A nanobody against a Crinkler effector N-terminal domain

The surface this nanobody covers combines a nonpolar stretch of valines and isoleucines, a polar loop bearing asparagine and aspartate, and an arginine on a helix. It belongs to a Crinkler effector protein N-terminal domain-containing protein from Glomeraceae.

Target sequence: MANTLTLNCLVIPSAEPESVTRHSITTLKISTNETVDQLRPMIKERWPSLFENILPTNFILRKIDSGVVITISDQISQYNNRQGQRGEEMFPYQLISRHFPQQPPNDKIHIIVEI

Starting nanobody: QVQLVESGGGLVQAGDSLRLSCAASGRGFSDYAMGWFRQALGKEREFVAVINGSGGSTYYTDSVKGRFTISRDNAKNTVYLQMNSLKPEDTAVYYCARFEFGLIIDGYNEDLYDYWGQGTQVTVSS

This is the structural model for those sequences.
Amino acid sequence: MANTLTLNCLVIPSAEPESVTRHSITTLKISTNETVDQLRPMIKERWPSLFENILPTNFILRKIDSGVVITISDQISQYNNRQGQRGEEMFPYQLISRHFPQQPPNDKIHIIVEI
Amino acid sequence: QVQLVESGGGLVQAGDSLRLSCAASGRGFSDYAMGWFRQALGKEREFVAVINGSGGSTYYTDSVKGRFTISRDNAKNTVYLQMNSLKPEDTAVYYCARFEFGLIIDGYNEDLYDYWGQGTQVTVSS
């Protein structure tokens, strides 16, 4: 059964991860029967200037299983300090259900967008 | 437009309990985290508690942790603050506020709230 999920995404420029703020977060709605590739235009729509010169193959979507955090600084610290737990890369051809078969807890970041 | 209306304040004795309510108008209530702030006479407004859009995650300032409980009923567009073991230092005007998104990240920061209620007075006598 296809379900619409609410997924919280955080954009992290890999060269300057400490420049990230809470404004780098967006919430997207997507069906479990759509592909990961369908997330890209939704993300670009949120920040069109940031992605103006970034090719689709130059940003990586990564599923993470982080805990709930209270500050954006703690979120970045968890991302930077995750040895062997950086999260699973989400490839464009995969169905959303491959990574999120049902609605994940909506109190955390689900996807990191590395650019 | 969103309007927030607090109720439930009053005069109570130290050790008593009180429950505040905040009714929200408008659409999309469950898409937004909600917070409670308070301002004592002559002091800066301070963060009390925040709850995420679904109600699954909460965060509290240290001085109320274990005594206060924030909750929400998304079917009624209402957020609550249950205040137990009240102390005179809890005396303040309590405000509910709507955060800019559904997560509680940086939810202690009052500058990130886009709508505020009028406040309700809570007075705790010793």
């Amino acid at each position: 059964m296809a379900n619409t999920l609410t997924l919280n995404c955080l954009v992290i420029p890999s060269a300057e991860p400490e420049s990230v703020t809470r404004h780098s977060i967006t919430t997207l709605k997507i069906s479990t029967n759509e592909t990961v590739d369908q997330l890209r235009p939704m993300i670009k729509e949120r920040w069109p200037s940031l992605f103006e010169n970034i090719l689709p193959t130059n940003f990586i979507l990564r599923k993470i299983d982080s805990g709930v955090v209270i500050t954006i600084s703690d979120q970045i610290s968890q991302y930077n300090n995750r040895q062997g737990q950086r999260g699973e890369e989400m490839f464009p051809y995969q169905l959303i259900s491959r990574h999120f078969p049902q609605q994940p807890p909506n109190d955390k970041i689900h996807i990191i967008v590395e650019i | 437009q969103v309007q927030l209306v607090e109720s439930g304040g009053g005069l109570v004795q130290a050790g008593d309990s009180l429950r505040l309510s905040c009714a929200a108008s408008g659409r999309g209530f469950s898409d937004y985290a909600m917070g409670w702030f308070r301002q004592a006479l002559g002091k800066e407004r301070e963060f009390v508690a925040v709850i995420n859009g679904s109600g699954g995650s909460t965060y509290y300032t240290d001085s109320v942790k274990g005594r206060f409980t924030i909750s929400r009923d998304n079917a009624k567009n209402t957020v609550y603050l249950q205040m137990n073991s009240l102390k005179p230092e809890d005396t303040a005007v309590y405000y509910c506020a709507r955060f800019e998104f559904g997560l509680i990240i940086d939810g202690y920061n009052e500058d990130l709230y886009d709508y505020w209620g009028q406040g309700t007075q809570v007075t705790v006598s010793s």

All structures here are modelled, so every effect on binding is a prediction rather than a measurement. Numbering is sequential along each chain and follows no antibody scheme. Replacements are always in the binder, and each trial is compared with the baseline, the best design so far.

Trial 1. S57D+D106R+Y108L alters both contacting loops. In CDR2, Ser57 hydrogen-bonds to target Asp107; in CDR3, Asp106 bonds to the backbone of target Ile70 and Ile72, and Tyr108 grazes target Ile70 and Thr71. Predicted affinity falls. No reliable pose emerges, possibly because the new aspartate repels target Asp107 or arginine cannot reproduce the bond to target Ile72.

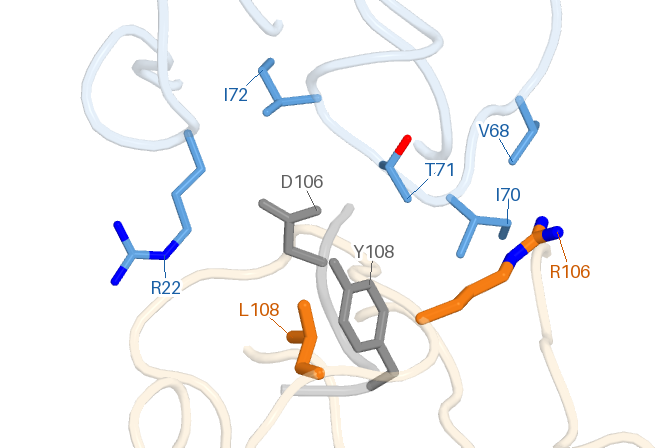
D106R+Y108L overlaid near target Arg22, Val68 and Ile70 to Ile72, with old side chains gray, new ones orange and target residues blue. Throughout, dashed lines are the polar contacts of just the one model drawn; some don't hold up in repeat predictions, and the text doesn't count them.

Trial 2. I104F+G107Y enlarges two CDR3 residues: Ile104, which rests against target Ile70, and Gly107, which only brushes it. The modelled interface deteriorates. The binder's placement becomes uncertain, and two added rings may crowd this spot.

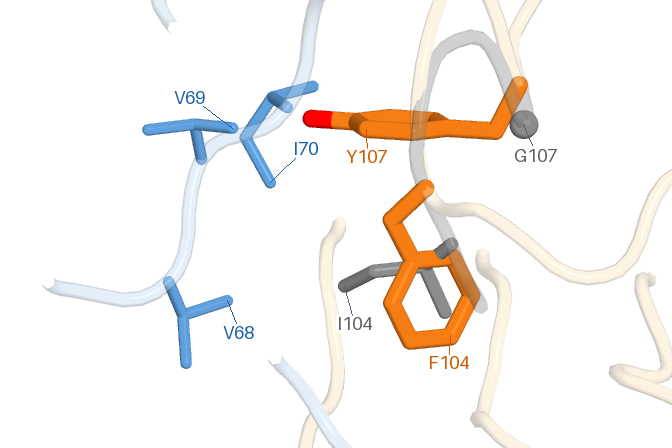
I104F+G107Y overlaid near target Val68, Val69 and Ile70.

Trial 3. In N52H+S57N+I104L, the outgoing Asn52 and Ser57 hydrogen-bond to target Asn106 and Asp107 respectively, while Ile104 contacts target Ile70. The combination is expected to hurt. It yields no dependable pose; larger CDR2 side chains may misalign the bonds, though no replacement is isolated.

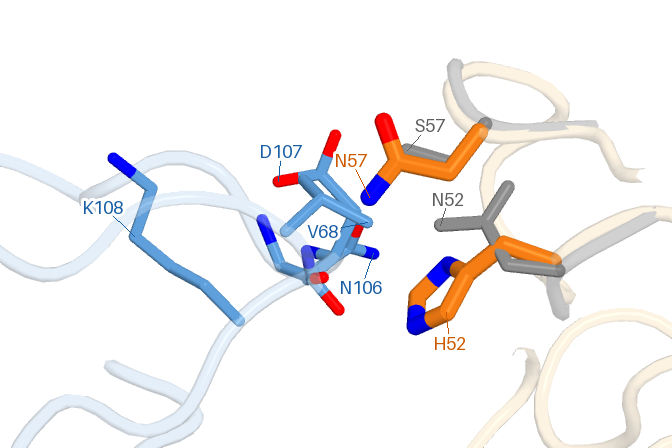
N52H+S57N overlaid near target Val68 and Asn106 to Lys108.

Trial 4. Y59D+G107S replaces CDR2's Tyr59, which lies against target Ile70, and the lightly touching Gly107. The modelled interaction gets weaker. New contacts cannot be assigned, but a carboxylate is probably a poor cover for isoleucine.

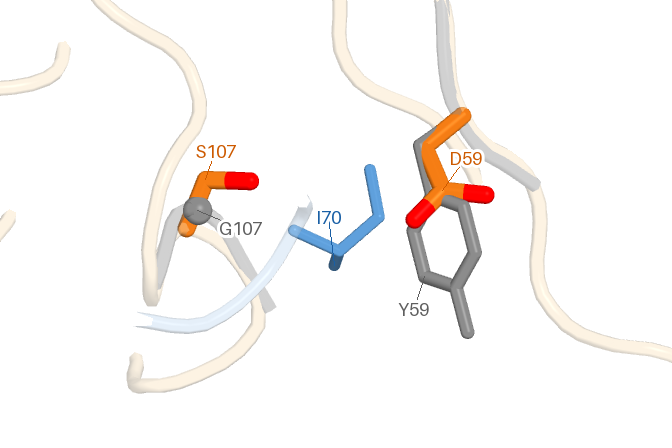
Y59D+G107S overlaid near target Ile70.

Trial 5. I105F+Y108D changes CDR3's Ile105, nestled among target Val69, Thr71 and Ile72, along with the peripheral Tyr108. Predicted affinity falls, and the pose is unresolved. A rigid ring may fit badly where a branched chain sat, although the added charge could also matter.

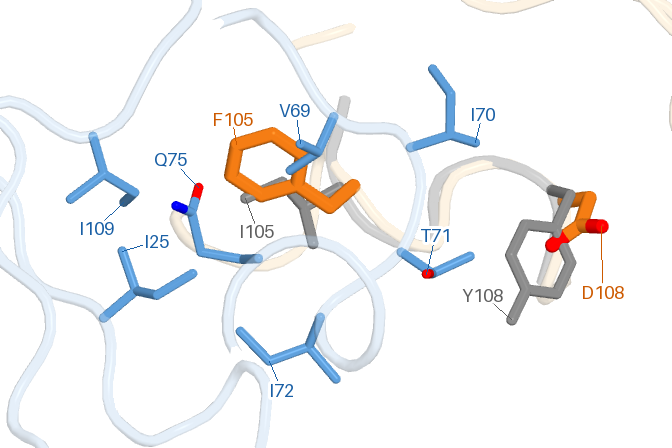
I105F+Y108D overlaid near target Ile25, Val69 to Ile72, Gln75 and Ile109.

Trial 6. Y59S+Y108S shortens both tyrosines bordering target Ile70. This pair is expected to hurt. The model settles on no clear arrangement, perhaps because serines leave the nonpolar stretch uncovered.

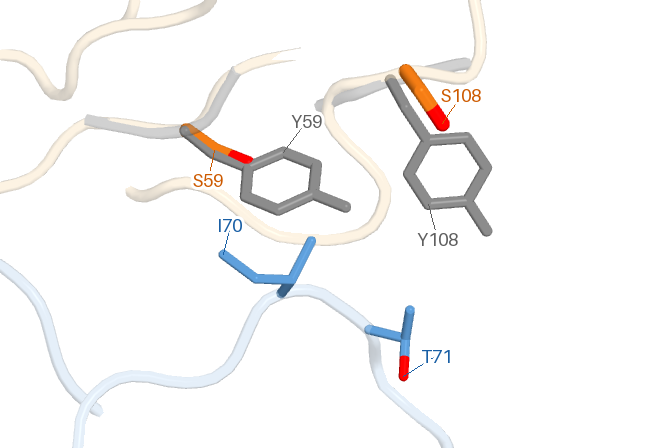
Y59S+Y108S overlaid near target Ile70 and Thr71.

Trial 7. L103D exchanges the CDR3 leucine that lies against target Asn8, Asp107, Lys108 and Ile109. The modelled interface deteriorates, leaving no trustworthy pose. Aspartate likely gives up nonpolar packing while bringing a like charge close to target Asp107.

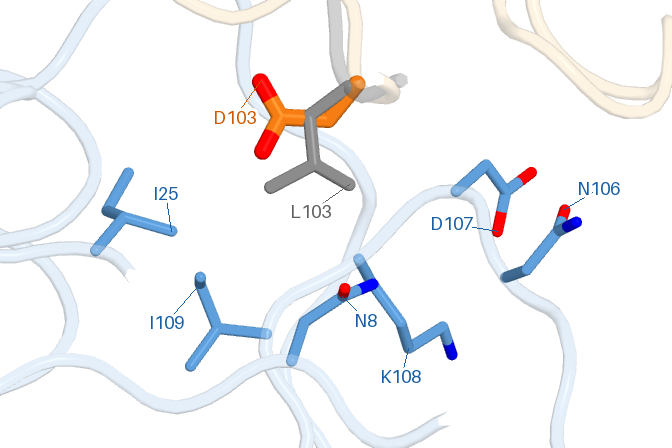
L103D overlaid near target Asn8, Ile25 and Asn106 to Ile109.

Trial 8. S54N+Y59L acts on CDR2, where Ser54 hydrogen-bonds to target Asn106 and Tyr59 meets target Ile70. The result is a weaker modelled interaction. Without a reliable pose, altered bond geometry and loss of the ring are both plausible causes.

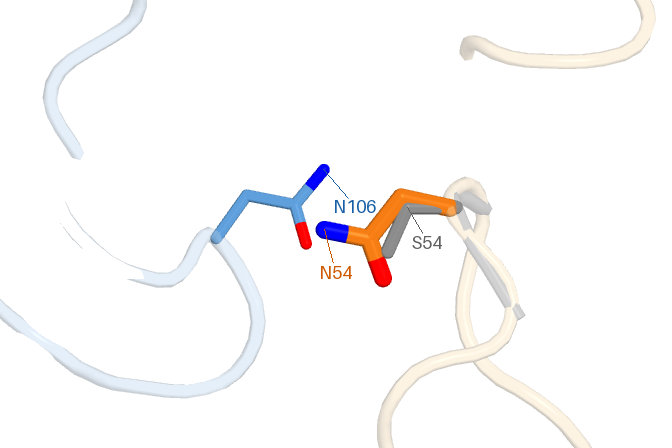
S54N overlaid near target Asn106.

Trial 9. I105S puts a small polar residue where isoleucine contacts target Val69, Thr71 and Ile72. Predicted affinity falls. The binder cannot be placed with confidence, which suggests that nonpolar bulk here helps anchor it.

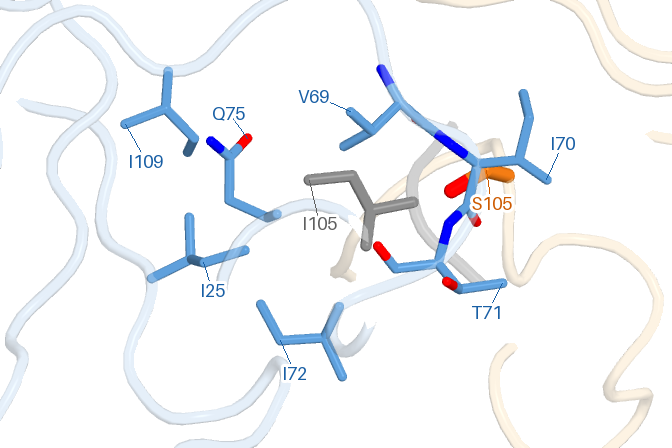
I105S overlaid near target Ile25, Val69 to Ile72, Gln75 and Ile109.

Trial 10. S54M+G56Y+L112T involves Ser54, bonded to target Asn106, Gly56, skimming target Asp107, and CDR3's Leu112, leaning on target Arg22. Together these replacements are expected to hurt. The pose is uncertain; losing the serine hydroxyl or crowding the polar loop could contribute.

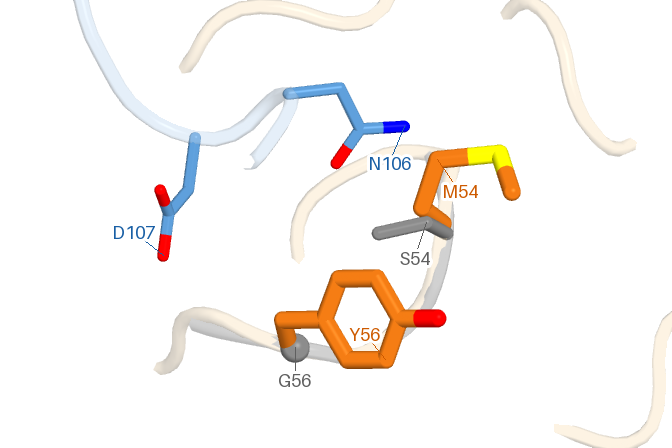
S54M+G56Y overlaid near target Asn106 and Asp107.

Trial 11. Y59R+Y108L returns to the tyrosines beside target Ile70. The modelled interaction weakens, with no definite contacts to inspect. Every trial so far that removes Tyr59 fares worse, hinting that its ring matters, but each also changes another residue.

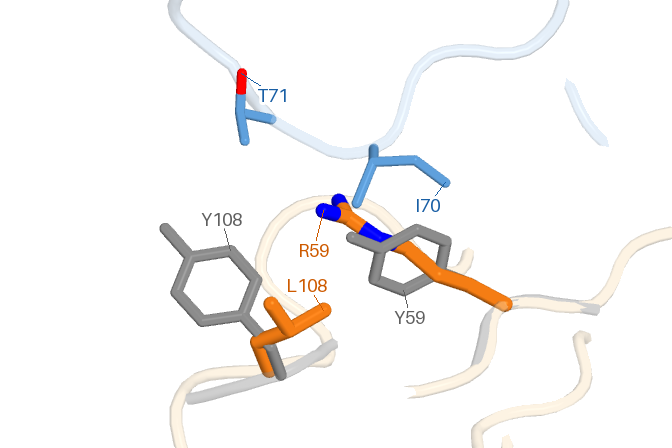
Y59R+Y108L overlaid near target Ile70 and Thr71.

Trial 12. I105Y substitutes a phenol ring for the branched chain touching target Val69, Thr71 and Ile72. The modelled interface deteriorates and no convincing pose remains. Since serine also does worse, the site seems to select for shape as well as nonpolar character.

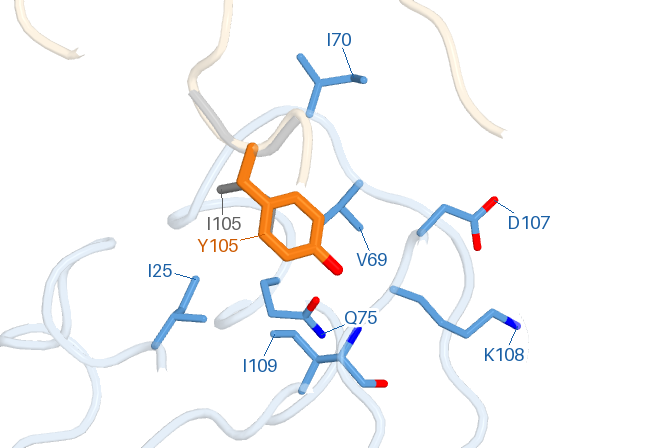
I105Y overlaid near target Ile25, Val69, Ile70, Gln75 and Asp107 to Ile109.

Trial 13. F101M+I105S+L112I changes Phe101 and Leu112, both against target Arg22, and Ile105 on the nonpolar stretch. Predicted affinity falls, and placement is again doubtful. I105S alone could account for this, so little is learned about its companions.

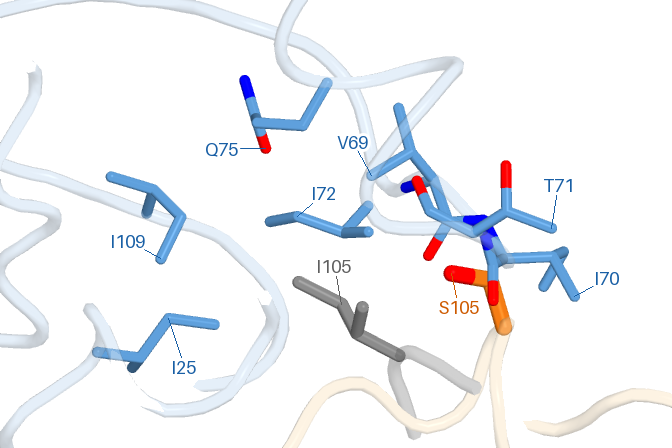
I105S overlaid near target Ile25, Val69 to Ile72, Gln75 and Ile109.

Trial 14. Y108F removes the hydroxyl from a ring that only grazes target Ile70 and Thr71. The modelled interface improves, and this variant replaces the starting design as the baseline. Phe108 now sits against target Thr71, and binder Asp106 gains packing with target Ile72. Without a hydroxyl to keep solvated, the ring can probably settle closer.

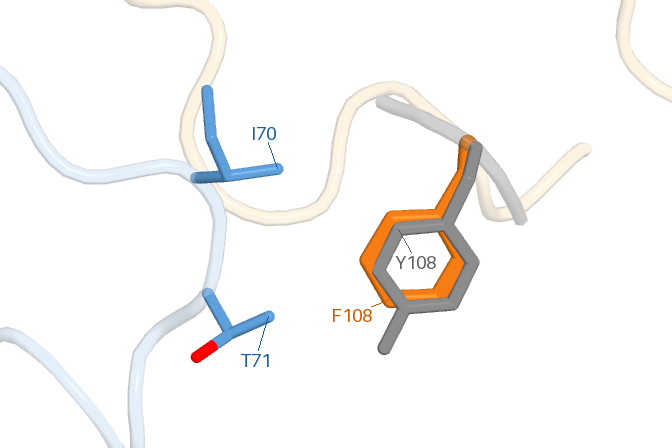
Y108F beside target Ile70 and Thr71.

Trial 15. S54D+G102S changes two neighbours of target Asn106: Ser54 hydrogen-bonds to it, and CDR3's Gly102 scarcely reaches it. Predicted affinity rises sharply, and both replacements join the baseline. Asp54 and Ser102 each pack against that asparagine and bond to its backbone; Asp54 also bonds to it through its own backbone, and Ser102 bonds to target Asn8. Elsewhere, the backbone of binder Ser30 bonds to target Asn106 and Phe108 meets target Ile70, while Leu103 loses contact with target Lys108. The richer hydrogen-bond network likely explains the gain, though the credit cannot be divided.

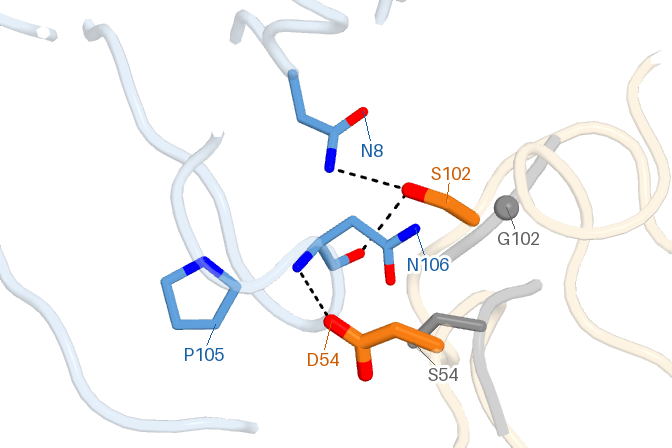
S54D+G102S beside target Asn8, Pro105 and Asn106.

Trial 16. L112A trims the leucine lying against target Arg22 to a methyl side chain. The modelled interaction gets much weaker, so the baseline stands. No reliable pose survives, suggesting that in this sequence the leucine helps hold CDR3 against the arginine.

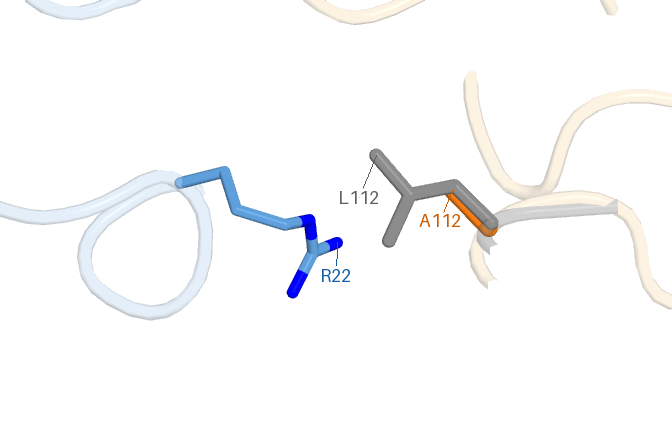
L112A overlaid near target Arg22.

Trial 17. I104L+N109E+L112A combines that truncation with two other CDR3 replacements. In the baseline, Ile104 contacts target Val68 and Ile70, Asn109 has no steady partner, and Leu112 meets target Arg22. Predicted affinity rises, and all three are kept. Leu104 retains only target Ile70, Glu109 forms a salt bridge with target Arg22, Ala112 still touches that arginine, and Leu103 regains target Lys108. The salt bridge may compensate for the smaller residue at 112, or alanine may make room for glutamate; the trial does not separate these effects from that of I104L.

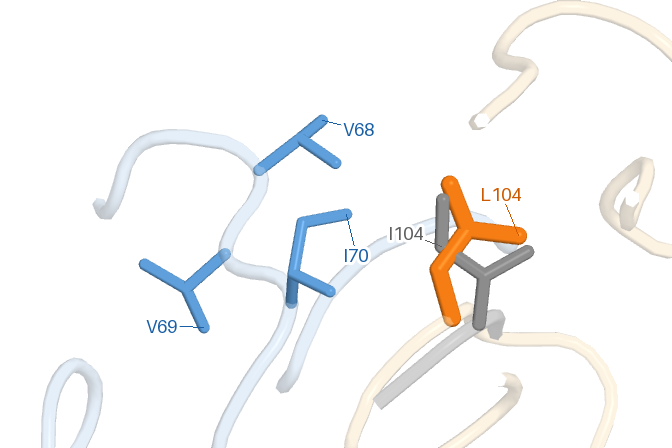
I104L beside target Val68, Val69 and Ile70.

The best design overall carries S54D+G102S+I104L+Y108F+N109E+L112A. Its interface is confidently modelled, and its predicted affinity is far above that of the start.

Final sequence: QVQLVESGGGLVQAGDSLRLSCAASGRGFSDYAMGWFRQALGKEREFVAVINGDGGSTYYTDSVKGRFTISRDNAKNTVYLQMNSLKPEDTAVYYCARFEFSLLIDGFEEDAYDYWGQGTQVTVSS

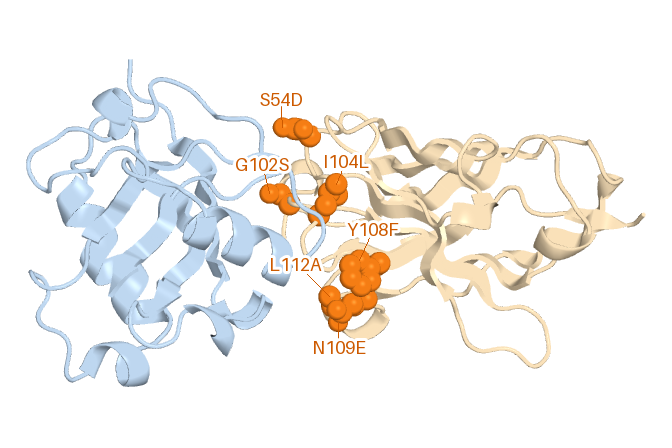
The final complex, with the target pale blue, the binder pale orange and the replaced side chains as orange spheres.

On the target's nonpolar stretch, the predictions favor isoleucine at binder position 105 over serine or tyrosine, and phenylalanine over tyrosine at 108. Binder Tyr59 and an aliphatic residue at 104 cover target Ile70, while binder Asp106 bonds to the adjoining backbone, though the evidence for these three comes from combined replacements. At the polar loop, the predictions favor leucine over aspartate at 103 and short hydrogen-bonding residues around target Asn106 and Asp107: binder Asn52, Ser57, and Asp54 together with Ser102.

Around target Arg22, the favored design offers carboxylates, with salt bridges from binder Glu100, Asp106, Glu109 and Asp111. The clearest things to avoid are a negative charge at 103, a small polar or bulky aromatic residue at 105, and alanine at 112 without its accompanying replacements.